The starting design is a nanobody that sits against a bacterial protein of the nuclear transport factor 2 family. All structures and outcomes are predictions, with no experimental affinity data behind them. Numbering is sequential along each chain, not by an antibody scheme.

Target: MNRLIAALFALLATTAAAQDTDAEGELRQLLDEFMAGASANDAEMHDRFWSEDLVYTSSSGKRFGKAEIMQGLAEAPAEPEQAGPTYSARAVETRVFGDTAVITFTLVASTDGDEETRYFNTGVFRLDSDQWRAVAWQATKAVD

Starting design: EVQLVESGGGLVQAGGSLRLSCVASGIFSGLDNMAWYRQPPGNERDWVATILDDTIYYADSVKGRFTVSRDNAKNTLYLQMNSLEPEDTATYYCWDGDWYIWGQGTLVTVSS

Folding the sequences together gives this model.
């Protein structure tokens, strides 16, 4: 009389960890799309990326919002063959806190064969109506 | 607020040179993120050059012929244009990437 009861415990992972991983992946893709749009002066990408209540602090210490960015881009060339230096992001780290996220990265500006210019960037994002948008941004020139 | 005013445009023969100026006025902001663009007649605005802090980036079409410099004491960005060609004919615009503002432009006409 030996009945072996094999209890199969299916461990159901909470959706919270999966949601944070999905949000991290979504935010990294959004940042990559934005870097391509910034390299092309893409006003539509900027409009998607910034929240209406954005606070932007530039590397020169100036502070402004989305309205100033969008006004300046209204006169920018639409997807020219070469719109400026290429912007990209390195060492991207994303931390998700529910409907808020923080992304840190090194912004790199370059052209073929030219010296790179690097800035340490911090962006704070908020999830609004299933869309992540940047609500705060800080850029600082990288030293070294 | 900050305003940008370009000057130094005019008519020049092919092979000639011009120097453009962009004067920034208003609240002091520094000239750490500035660019030159140009709009040829009947065409879209093209990138010419960008200065980011101490590094200057040039479009392939002008590299070696054009030189960007600045004088922070005068709040002025310069574009030295050498070996001008008829395809350099355009209205040239100064851009401040920290204020997201444009100048009104200065016309350069290069005749053959």
């Amino acid at each position: 009389m030996n009945r072996l009861i094999a209890a199969l415990f299916a461990l159901l992972a909470t959706t919270a960890a999966a949601q944070d991983t999905d949000a991290e992946g979504e935010l990294r893709q959004l940042l990559d799309e934005f870097m391509a749009g910034a390299s092309a002066n893409d006003a539509e990408m900027h409009d998607r990326f910034w929240s209406e209540d954005l606070v932007y602090t530039s590397s020169s210490g100036k502070r402004f919002g989305k309205a100033e960015i969008m006004q300046g881009l209204a006169e920018a060339p639409a997807e020219p063959e070469q719109a400026g230096p290429t912007y990209s992001a390195r060492a991207v780290e994303t931390r998700v806190f529910g409907d808020t996220a923080v992304i840190t990265f090194t912004l790199v500006a370059s052209t073929d064969g030219d010296e790179e210019t690097r800035y340490f960037n911090t962006g704070v994002f908020r999830l609004d109506s299933d869309q992540w948008r940047a609500v705060a941004w800080q850029a600082t020139k990288a030293v070294d | 607020e900050v305003q940008l005013v370009e000057s130094g445009g005019g008519l020049v023969q092919a092979g000639g040179s011009l120097r453009l100026s962009c004067v920034a006025s208003g609240i002091f902001s520094g000239l750490d993120n500035m660019a030159w663009y140009r709009q040829p007649p009947g065409n879209e605005r093209d990138w010419v050059a960008t200065i980011l802090d101490d590094t200057i980036y040039y479009a392939d079409s002008v590299k070696g012929r054009f030189t960007v410099s600045r004088d922070n004491a005068k709040n002025t960005l310069y574009l030295q244009m050498n070996s001008l060609e008829p395809e350099d004919t355009a209205t040239y615009y100064c851009w401040d990437g920290d204020w997201y503002i444009w100048g009104q432009g200065t016309l350069v006409t290069v005749s053959s």

The binder's CDR2 lies on target Pro85 and the strands bearing Ala109, Thr117 and Lys141. CDR3 meets target Ser60, Lys62 and Phe64 and the helix bearing Ile69, while framework residues touch neighboring loops. Each design mutates the incumbent, the best binder so far, and is compared with it.

The first design combines L52Q and D53E in CDR2, where Leu52 packs on target Thr117 and Asp53 forms a salt bridge with target Lys141. The predicted effect on binding is strongly unfavorable. No reliable pose emerges, so neither a more polar residue 52 nor a longer acid at 53 can be singled out.

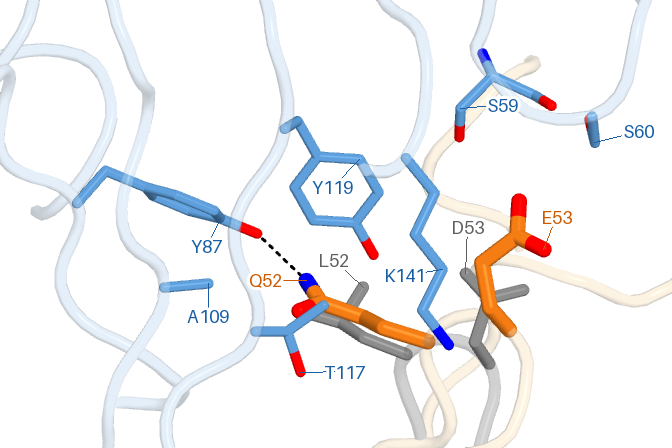
L52Q and D53E near target Thr117, Tyr119 and Lys141, with old side chains gray, new ones orange and target residues blue. The close-ups each come from a single predicted structure, whose polar contacts are dashed; the discussion ignores those that don't recur across predictions.

Y57M replaces a CDR2 tyrosine that packs on target Pro85, Ala109, Ser110, Thr111 and Asp114 and hydrogen-bonds to Ala109, Glu115 and Thr117. Modelled engagement with the target remains about steady, and the incumbent stays. Methionine retains packing on Pro85, Ser110 and Thr111, suggesting that the hydrogen bonds are dispensable.

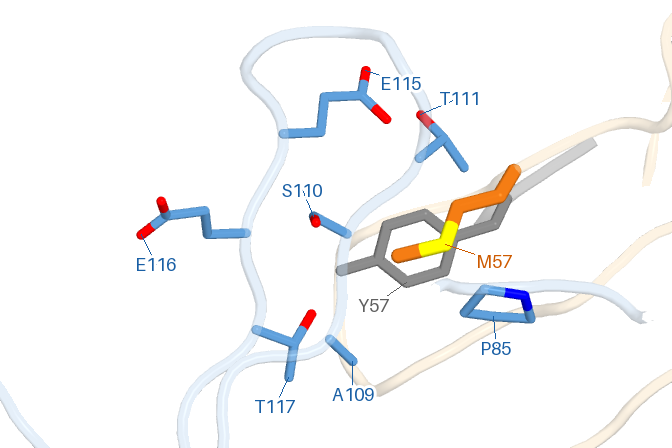
Y57M beside target Pro85, Ser110 and Thr111.

The next design carries L52H, Y58H and Y100N. Leu52 rests on target Thr117, Tyr58 grazes target Gln82, and CDR3's Tyr100 packs on target Phe64 and Ile69. In the prediction, this mutant looks like a large step backward. It has no dependable pose; losing hydrophobic packing in two loops at once is a plausible cause.

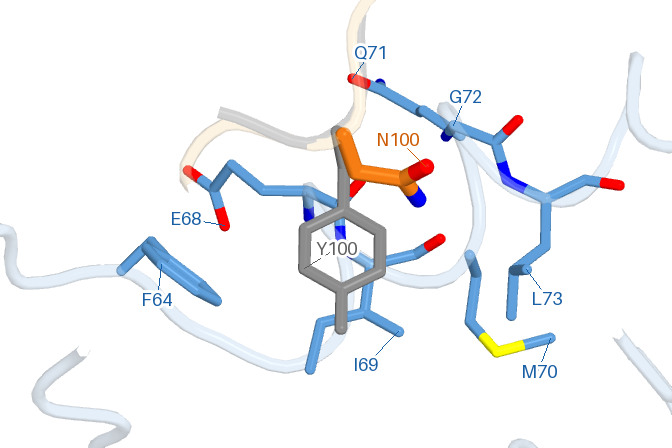
Y100N, overlaid on the earlier design's pose, near target Phe64 and Ile69.

Y57W changes the tyrosine lying across target Pro85 and Ala109 through Thr111. It appears to improve predicted binding and is carried forward. Tryptophan keeps the packing without the tyrosine's hydrogen bonds, probably because a broad ring suits this surface. Elsewhere, binder Thr55 gains a hydrogen bond to target Thr117, and binder Asp98 a salt bridge to target Lys62.

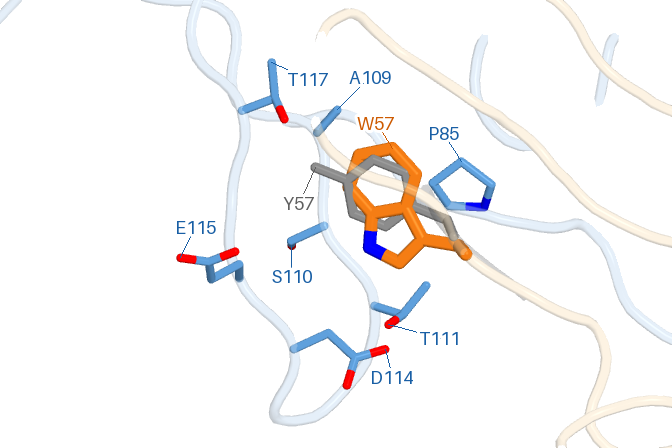
Y57W against target Pro85, Ala109, Ser110 and Thr111.

Y100I exchanges the ring resting on target Phe64 and Ile69 for a branched aliphatic group. Against the incumbent, it is computed to be worse. Isoleucine keeps both partners and adds target Gly72, but the Asp98 salt bridge disappears. Hydrophobicity alone seems insufficient here, and a flat ring may fit better.

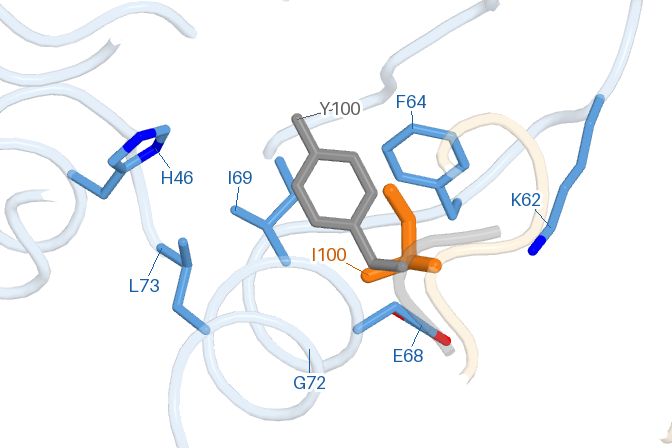
Y100I near target Phe64, Ile69 and Gly72.

S29I, L52F and D53E follow together. CDR1's Ser29 hydrogen-bonds to the backbone of target Ser60, Leu52 packs on target Thr117 and Tyr119, and Asp53 engages Tyr119 and Lys141. The computed effect is highly unfavorable. The pose is uncertain, so crowding in CDR2 and loss of the serine's bond remain only possibilities.

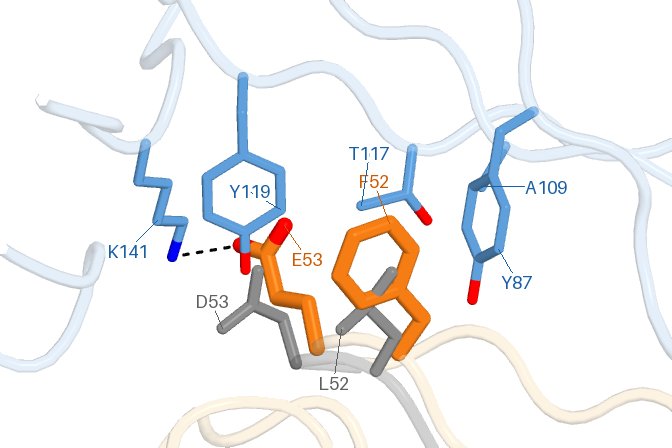
L52F and D53E near target Thr117, Tyr119 and Lys141.

Y100W enlarges the ring on target Phe64 and Ile69. Predicted engagement holds roughly level, and the mutation is not kept. Tryptophan also reaches target His46 and Leu73, while the Asp98 salt bridge is again lost. That shared loss cannot by itself explain the isoleucine result, and this site seems to accept either aromatic.

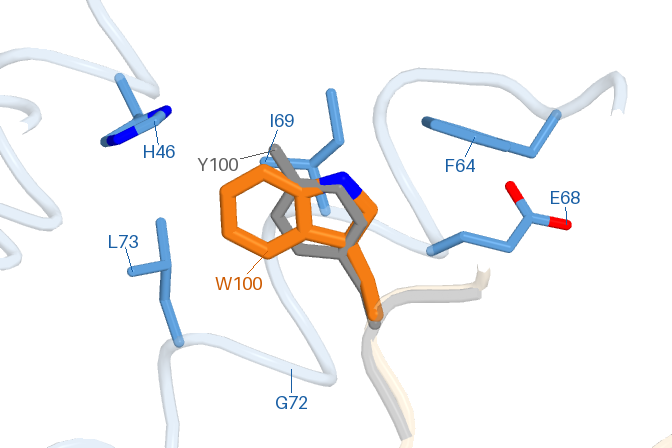
Y100W among target His46, Phe64, Ile69 and Leu73.

Another design pairs N33H with D98E. CDR1's Asn33 has no stable target contact, while CDR3's Asp98 engages target Ser58, Ser60 and Lys62. The modelled mutant looks like a step backward. His33 hydrogen-bonds to target Tyr87 and Glu98 to Ser58, but the Ser60 bond and Lys62 salt bridge go. Those losses may matter, though neither mutation is isolated.

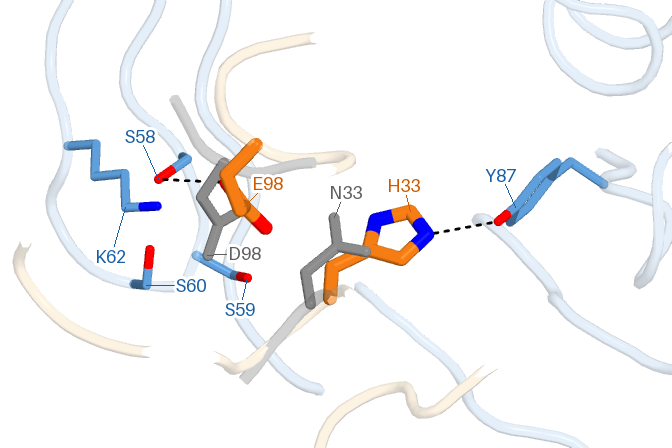
N33H and D98E near target Ser58, Ser60, Lys62 and Tyr87.

W57F comes with G97V. Trp57 covers the target patch around Pro85 and Ala109, and CDR3's Gly97 makes no lasting contact. The pair is predicted to improve binding and becomes the incumbent. Phe57 keeps most of that patch and adds target Glu115 and Thr117, while binder Asn33 gains a hydrogen bond to target Ser59. Val97 stays off the target but might stiffen its loop, so either mutation could be responsible.

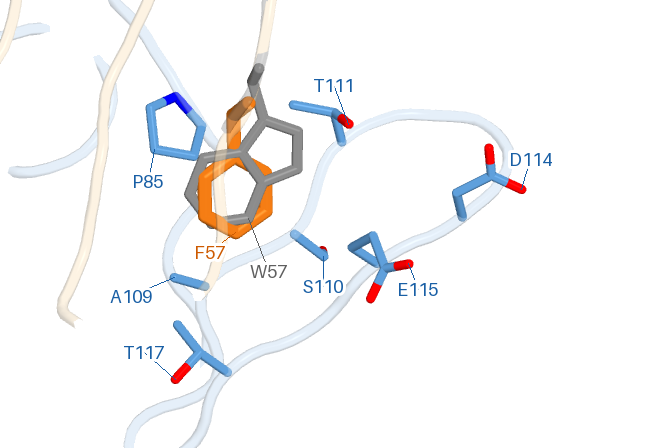
W57F against target Pro85, Ala109, Glu115 and Thr117.

N33A, L52Q and D98E alter the residues contacting target Ser59, Thr117 and Tyr119, and Ser58 and Ser60, respectively. The design is computed to be far worse than the incumbent. Glu98 hydrogen-bonds to both its serines, but Ala33 loses contact and Gln52 only skims target Pro85, Tyr87 and Tyr119. The latter two changes are the likelier causes.

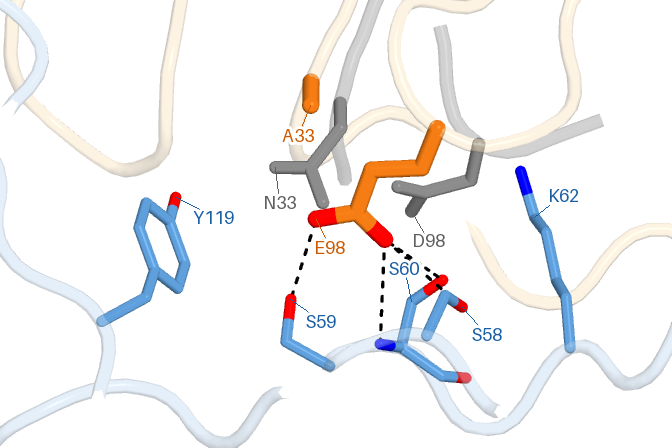
N33A and D98E near target Ser58, Ser59 and Ser60.

A59Q and W95S change peripheral residues: CDR2's Ala59 brushes target Gln82, and CDR3's Trp95 lightly touches target Gly72 and Leu73. Their expected effect on binding is unfavorable. Gln59 remains marginal and Ser95 makes no stable contact. Binder Phe57 and Asp98 lose some packing while Asn33 gains hydrogen bonds, leaving no clear explanation.

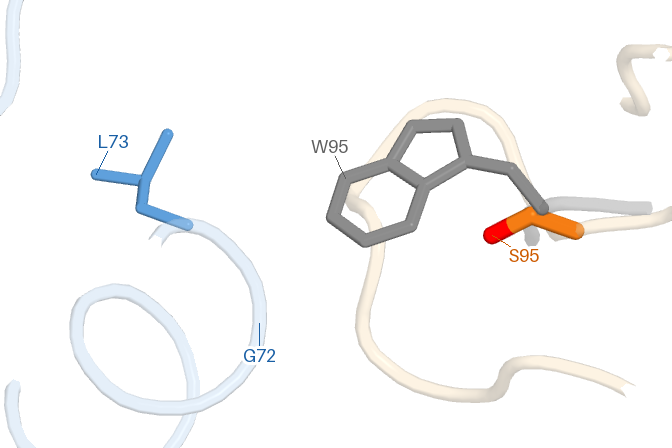
W95S near target Gly72 and Leu73.

G30V, D98E and W99L are introduced together. The backbone of CDR1's Gly30 hydrogen-bonds to target Lys62, Asp98 contacts target Ser58 and Ser60, and Trp99 packs on Lys62. Predicted engagement intensifies, and all three are carried forward. Val30 keeps the backbone bond, Glu98 bonds to both serines and forms a salt bridge with Lys62, and Leu99 packs on target Phe64. Binder Phe28 now also rests on Lys62. The smaller residue 99 may make room around the lysine, which would fit D98E appearing in poorer designs that retained Trp99.

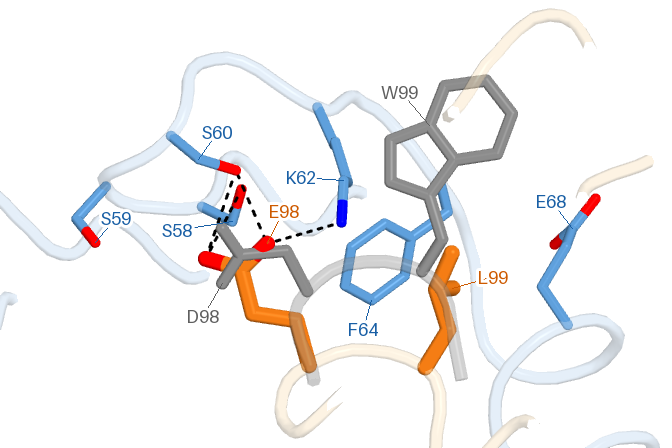
D98E and W99L near target Ser58, Ser60, Lys62 and Phe64.

L52I and E98K alter the leucine on target Thr117 and the acid engaging target Ser58, Ser60 and Lys62. In the model, the mutant looks like a major step backward. No trustworthy pose is found. A positive charge beside Lys62 is probably repelled, although the isoleucine may contribute.

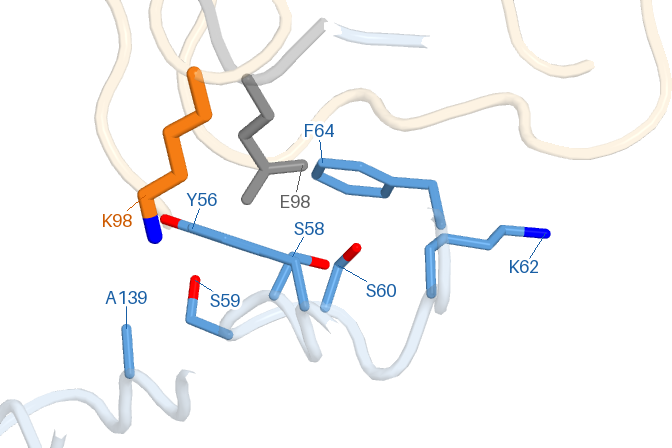
E98K near target Ser58, Ser60 and Lys62.

W95E puts an acid in place of the tryptophan now packing on target Asn41. It appears to have little effect on predicted binding, and the incumbent stands. Glu95 only grazes Asn41, which binder Tyr100 now packs against. The large ring at 95 thus seems expendable in this background.

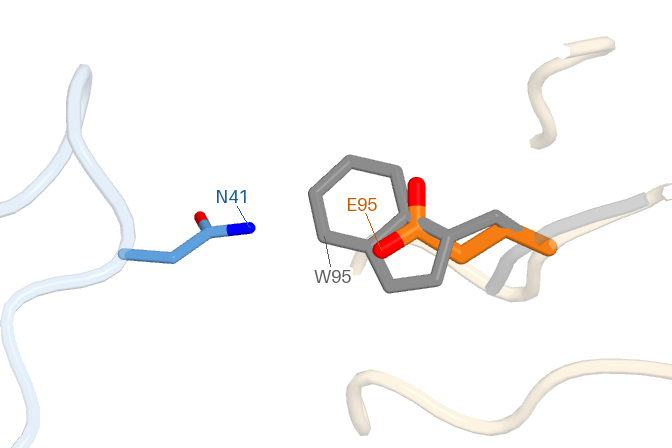
W95E beside target Asn41.

E98G removes the side chain that bonds to target Ser58, Ser60 and Lys62. Relative to the incumbent, computed binding is far worse. Gly98 holds no target contact, and binder Phe57 slips off target Ala109. This single mutation points to Glu98 as an anchor, though glycine may also loosen the loop.

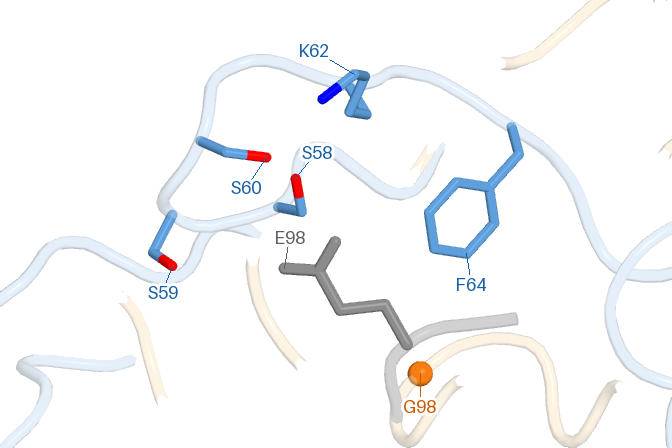
E98G near target Ser58, Ser60 and Lys62.

The best design overall carries G30V, Y57F, G97V, D98E and W99L. It is predicted to bind far better than the start, with a confidently modelled interface.

Final design: EVQLVESGGGLVQAGGSLRLSCVASGIFSVLDNMAWYRQPPGNERDWVATILDDTIFYADSVKGRFTVSRDNAKNTLYLQMNSLEPEDTATYYCWDVELYIWGQGTLVTVSS

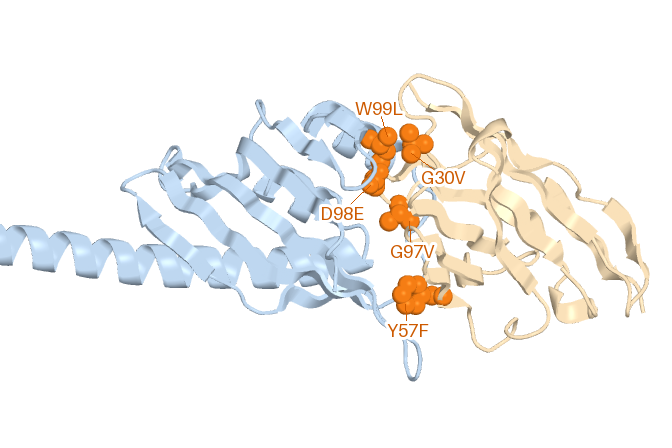
The final complex, with the target pale blue, the binder pale orange and side chains that differ from the start as orange spheres.

For this target, the predictions favor an acid at binder position 98 that reaches target Ser58, Ser60 and Lys62, best seen with glutamate alongside Val30 and Leu99. They favor a hydrophobic ring at 57, phenylalanine or tryptophan, over target Pro85 and Ala109 through Thr111, with no need for a hydroxyl. Position 100 prefers tyrosine or tryptophan near target Ile69 and Leu73, whereas 95 tolerates an acid in place of its ring. Leu52 on target Thr117 and Asp53 beside target Lys141 are safest retained: every design changing them fares far worse, although neither is mutated alone. The predictions argue against glycine or a positive charge at 98, and against a smaller, nonaromatic side chain at 100.